Scientist: The target is the arginine repressor from Actinomycetota: MTQATVSRDVADIGLKKNSAGNYVLAQEEELKTILKTLVKKVTYSANIVLINTLPAAGQTVASYLDKAKLDGVMGSVAGDDTIFLLVAEDHDAETITIELRALKED

The starting minibinder is: SSEEEEEKYERILRAFRKELKRIARAGKKRPVSIRSLIRLFLSLREAMPPKIKNGKVDEAEVLSFESQFREAAKRGDEEEIVEVARRFLDFISQ

In silico complex, binder last:
Amino acid sequence: MTQATVSRDVADIGLKKNSAGNYVLAQEEELKTILKTLVKKVTYSANIVLINTLPAAGQTVASYLDKAKLDGVMGSVAGDDTIFLLVAEDHDAETITIELRALKED
Amino acid sequence: SSEEEEEKYERILRAFRKELKRIARAGKKRPVSIRSLIRLFLSLREAMPPKIKNGKVDEAEVLSFESQFREAAKRGDEEEIVEVARRFLDFISQ
């Protein structure tokens, strides 16, 4: 098997081999930590994912979410303790909410 | 608690199923992003209970699906990743 080819989406989420030869999400560990420590709630309404953070953490959390390249997120607005993610019509805000909750609850 | 862990698993499973439907609905359109599918598969495997009511889920087959998924990821074969994920959903939904 060649080591020269990695798909775009596999590369984008940072799937890396650990010392045991298993693929892990190295970049996702930083995101998990931020979600666990700075995010209070993830929910959705219609095509908007709402994320409540600790005070003054909104822009920090938004930066990590941008790095995660969430499928279907068209853009975001971050305030002091609140983030709105705009979700494209061909994607599902509930799915993104569950994806983020799973990382936070892990 | 075991109930909270099963509820978490069921929510992730619902999202995983929805994501496969989204990808299938896109049909032959290219490119189709599968980043959420990959994340949900890994989250689902991590949240999967060790036993589903007296071992109704064959652990050896679960490990085989995980191995196939990881090998498809190593090859960078996005179509194979989707196919393995779909077959896994069928298997765990019985």

Colleague: Every structure and change in binding here is predicted, not measured.

Scientist: The first mutant changes binder R to I at position 11, E to Q at 46 and S to E at 67. R11 grazes target I98 and E105, E46 pairs with target K32 near D106, and S67 has no steady partner. Does it attach better?

Colleague: Yes, it is predicted to, and it becomes the reference, the design we build on. I11 packs against target I98, and Q46 against D106. Hydrophobic contact and reduced repulsion may both help.

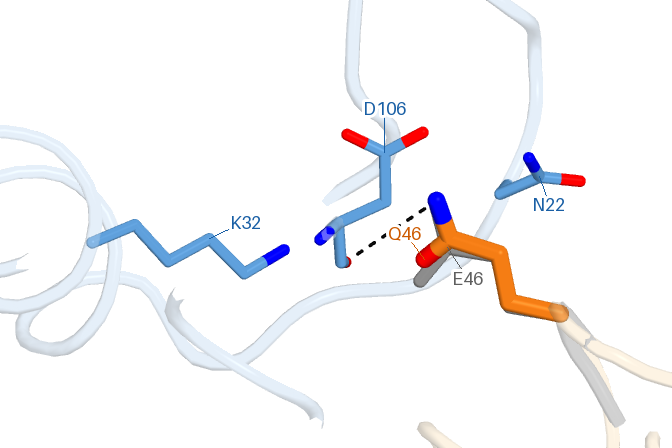
E to Q at 46 (old side chain gray, new orange), with target N22, K32 and D106 (blue). In every panel, a dashed line is a polar contact in that particular model; a bond that most other predictions lack is treated as absent in the text.

Scientist: Do I to Y at 11 and I to V at 34 weaken or strengthen binding? I11 rests on target I98, while I34 skims target V10 and D71.

Colleague: They greatly weaken predicted binding. No reliable bound arrangement emerges, so contacts cannot explain why.

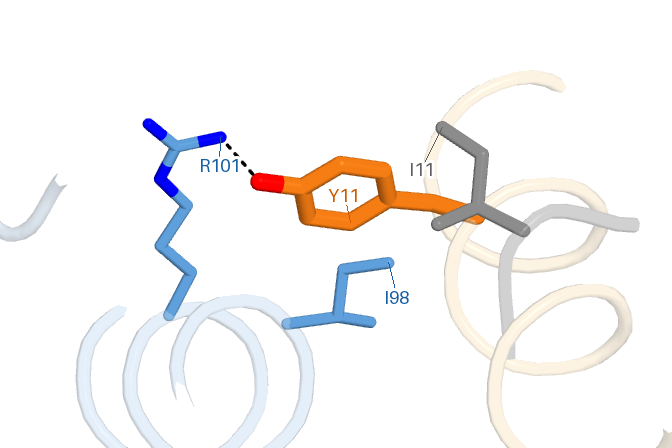
I to Y at 11, with target I98 and R101.

Scientist: Do V to E at 32 and R to A at 70 strengthen binding? V32 lacks a steady partner, and R70 hydrogen-bonds to target Y23.

Colleague: Yes, computed binding strengthens, making this the reference. E32 meets target D71, and A70 lies against target L15 and Y23. Binder R22 and R30 gain salt bridges to D71, which may contribute, but neither substitution can be credited alone.

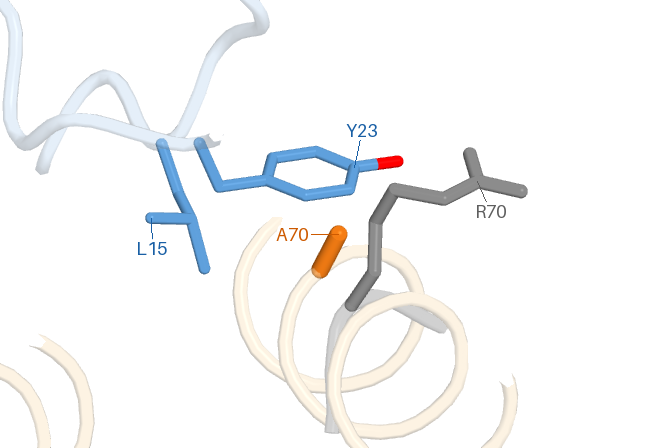
R to A at 70, with target L15 and Y23.

Scientist: Is weaker binding predicted for E to F at 78? E78 touches target V10.

Colleague: No, better binding is predicted, and this becomes the reference. F78 and binder I34 both settle against target I13. A nonpolar ring probably suits that patch better than a carboxylate.

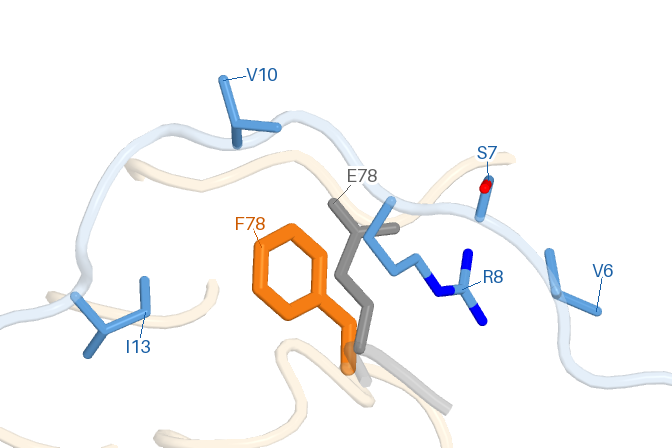
E to F at 78, with target V10 and I13.

Scientist: A to L at 15 with E to K at 19: keep or toss? A15 sits on target I98, and E19 near the target's acidic D71 and E99.

Colleague: Toss; modelled binding worsens. K19 pairs with target D71, but binder R22 loses that bridge, and L15 meets target E94 and T95 instead of I98. Leucine may be too bulky.

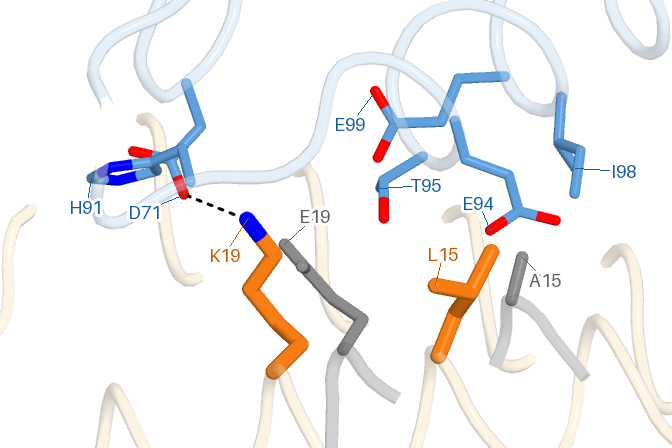
A to L at 15 and E to K at 19, with target D71, E94, T95 and I98.

Scientist: Do A to R at 24 and S to A at 43 make a weaker binder? A24 has no lasting contact, and S43 grazes target A102.

Colleague: Not weaker, just about equivalent in prediction, so the reference stays. Contacts at both positions are unchanged, suggesting they are peripheral.

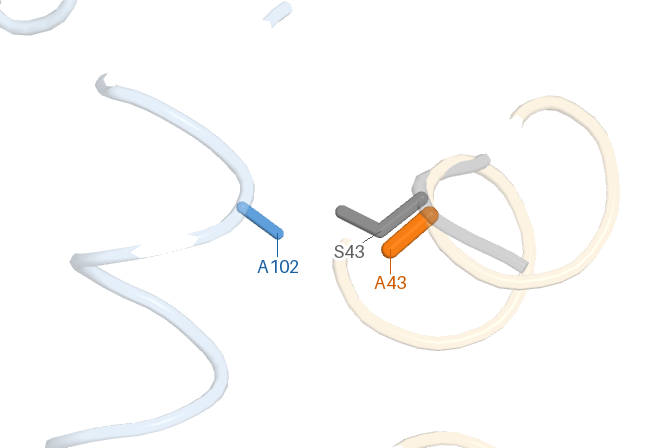
S to A at 43, with target A102.

Scientist: Does the binder attach better after I to R at 11 and S to P at 33? I11 contacts target I98, and S33 hydrogen-bonds to target D71.

Colleague: No, it is predicted to attach far less well. R11 hardly reaches I98, and P33 touches D71 but cannot donate a hydrogen bond. Either loss could matter.

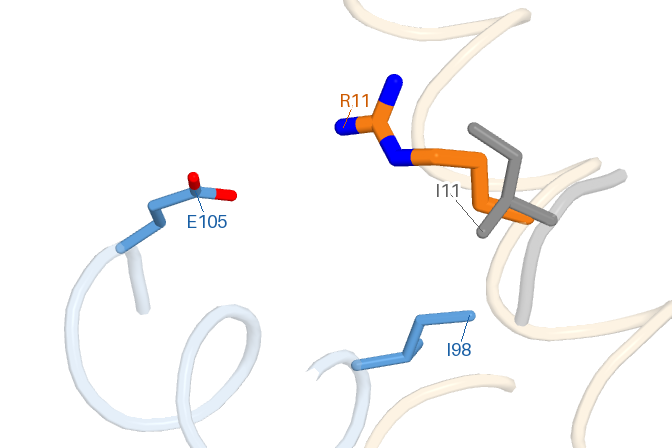
I to R at 11, with target I98 and E105.

Scientist: Do I to Y at 12, R to Q at 14 and L to I at 42 weaken or strengthen binding? On the target, I12 skims I98 and A102, R14 pairs with E94, and L42 covers L15, Y23 and V24.

Colleague: They weaken computed binding. Y12 packs more closely, but Q14 loses the salt bridge and I42 loses target L15, which may outweigh that gain.

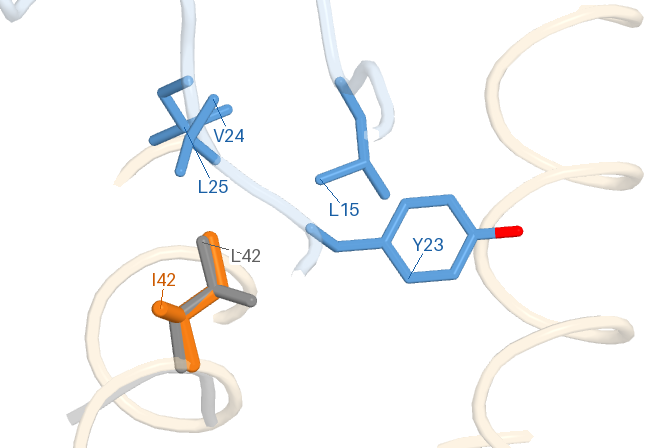
L to I at 42, with target L15, Y23, V24 and L25.

Scientist: Do A to V at 15, R to D at 30 and L to F at 42 strengthen binding? A15 meets target I98, R30 now only brushes target D71, and L42 covers target L15, Y23 and V24.

Colleague: No, predicted binding gets much weaker. V15 additionally touches target E94 and T95, D30 brings negative charge beside D71, and F42 loses target V24. Crowding and repulsion are both plausible.

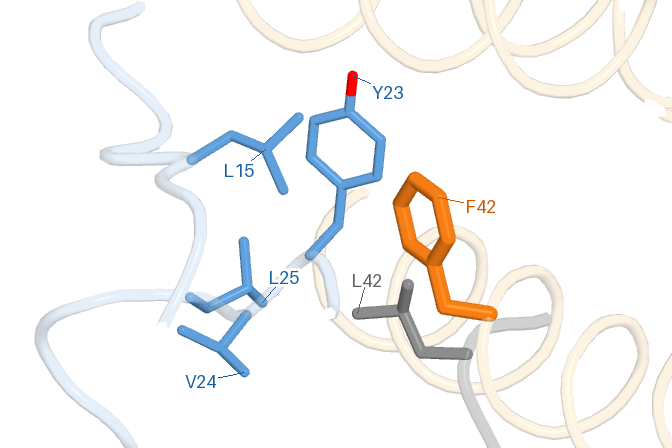
L to F at 42, with target L15, Y23, V24 and L25.

Scientist: Is weaker binding predicted for I to N at 12, I to V at 34 and E to Y at 66? I12 skims target I98 and A102; I34 and E66 rest on target I13 and Y23, respectively.

Colleague: Yes, much weaker binding is predicted. The binder shifts, N12 loses A102 and Y66 scarcely reaches Y23, though V34 retains I13. Binder F78 loses I13, so the damage may be spread out.

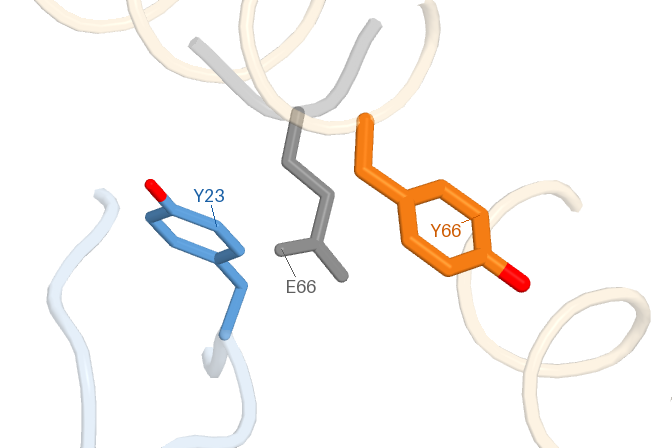
E to Y at 66, with target Y23.

Scientist: I to T at 12 alone, beside target I98 and A102: keep or toss?

Colleague: Toss; modelled binding worsens. T12 only grazes I98, and binder E67 loses its hold on target K17 and Y23. Isoleucine may help seat the binder despite its light contact.

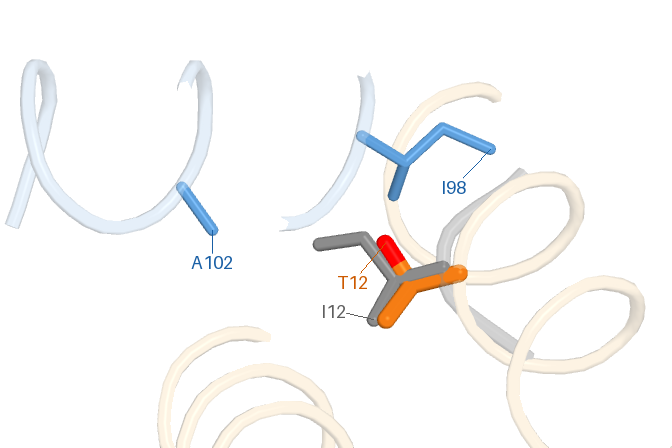
I to T at 12, with target I98 and A102.

Scientist: Does F to L at 78, where the ring lies on target I13, make a weaker binder?

Colleague: Not weaker; the prediction is comparable, and F78 stays. L78 contacts target D9 and I13, suggesting nonpolar bulk matters more than aromaticity.

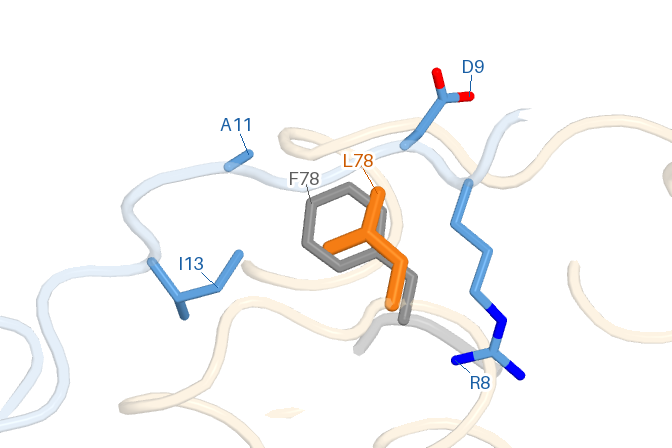
F to L at 78, with target D9 and I13.

Scientist: Does the binder attach better after S to P at 33 and S to A at 43? S33 hydrogen-bonds to target D71, and S43 brushes target A102.

Colleague: No, it is expected to attach far less well. P33 hardly touches D71, although binder R35 and S36 gain backbone hydrogen bonds there. Proline is the likelier cause, since A43 appears tolerated alongside R24.

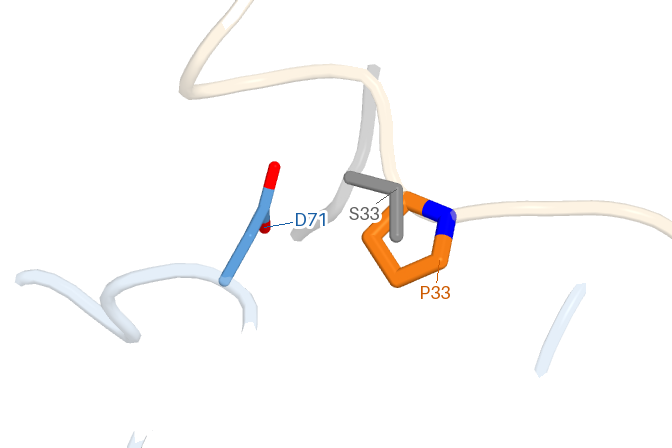
S to P at 33, with target D71.

Scientist: Does A to L at 15 alone weaken or strengthen binding? A15 sits against target I98.

Colleague: It sharply weakens predicted binding. L15 reaches target E94 and I98, while binder L40 loses target E99, suggesting a space too tight for leucine. The milder loss with K19 present hints that lysine partly compensates.

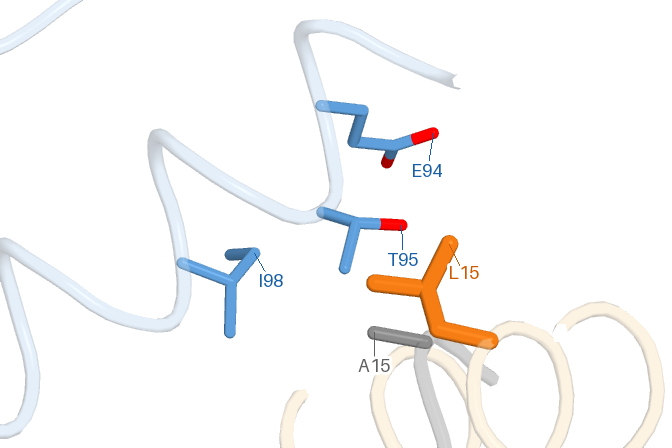
A to L at 15, with target E94, T95 and I98.

Scientist: Does L to Y at 40 strengthen binding? L40 leans on target E99.

Colleague: No, computed binding gets weaker. Y40 keeps E99 and adds a hydrogen bond to the backbone of target T95, so the contacts don't explain the loss.

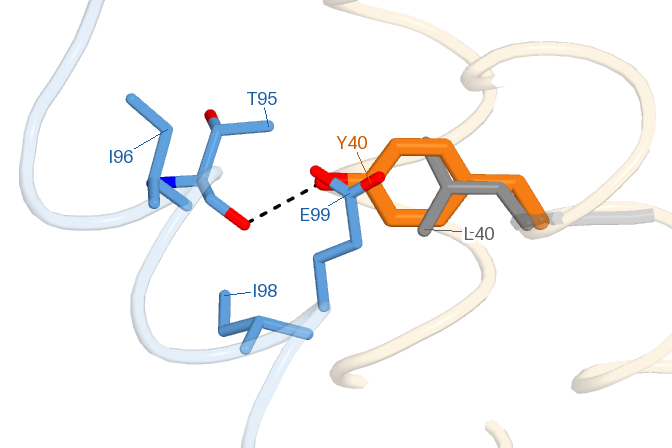
L to Y at 40, with target T95 and E99.

Scientist: Would weaker binding be expected from I to V at 12, F to M at 69 and F to Y at 78? On the target, I12 skims I98 and A102, F69 brushes L15, and F78 covers I13.

Colleague: Yes, weaker binding is predicted. M69 packs against L15 and Y78 retains I13, but V12 loses A102. Binder I34 and R35 also leave I13, possibly loosening that cluster.

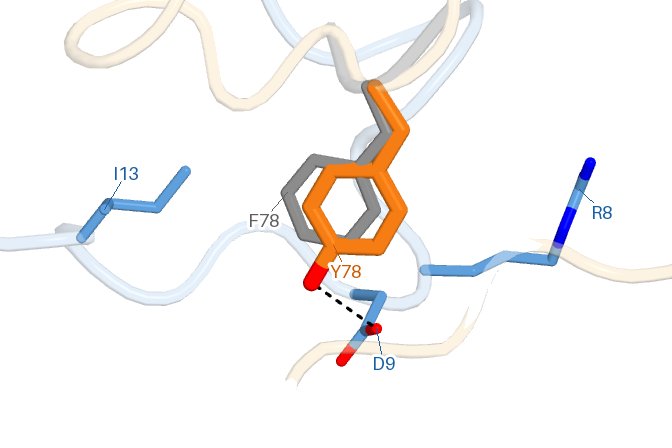
F to Y at 78, with target R8, D9 and I13.

Scientist: I to R at 11 with K to N at 74: keep or toss? I11 rests on target I98, and K74 has no steady partner.

Colleague: Toss; predicted binding worsens. N74 hydrogen-bonds to the backbone of target L15, but R11 only grazes target E94 and I98, and binder R14 loses its salt bridge. Poorer packing around I98 may be responsible.

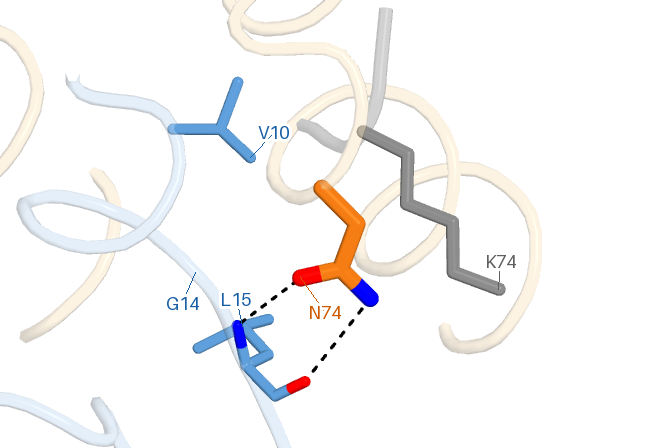
K to N at 74, with target V10, G14 and L15.

Scientist: Which design is best overall?

Colleague: The reference carrying I11, E32, Q46, E67, A70 and F78, predicted to bind far better than the start: SSEEEEEKYEIILRAFRKELKRIARAGKKRPESIRSLIRLFLSLRQAMPPKIKNGKVDEAEVLSFEEQFAEAAKRGDFEEIVEVARRFLDFISQ

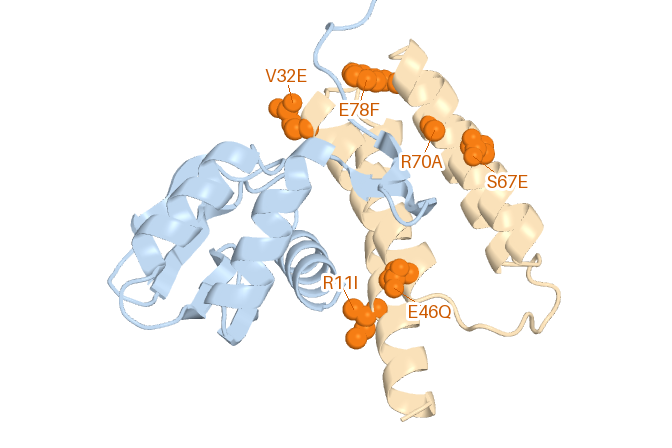
The final complex, with the target pale blue, the binder pale orange and side chains that differ from the start as orange spheres.

Scientist: What does this target want from a binder?

Colleague: The predictions favor nonpolar side chains on three target patches: binder I11 and a small A15 against I98, binder I34 and F78 or L78 against I13, and binder I38, L42 and A70 across L15 and Y23 to L25. They also favor retaining binder I12 and L40.

Around these, binder R14, K18, R22 and R39 supply positive charge for target E94, D92, D71, E28 and E99. Binder S33 hydrogen-bonds to target D71, and binder E67 pairs with target K17.

The predictions argue against leucine at 15, threonine at 12 and tyrosine at 40. From combined substitutions only, they also disfavor proline at 33 and arginine at 11.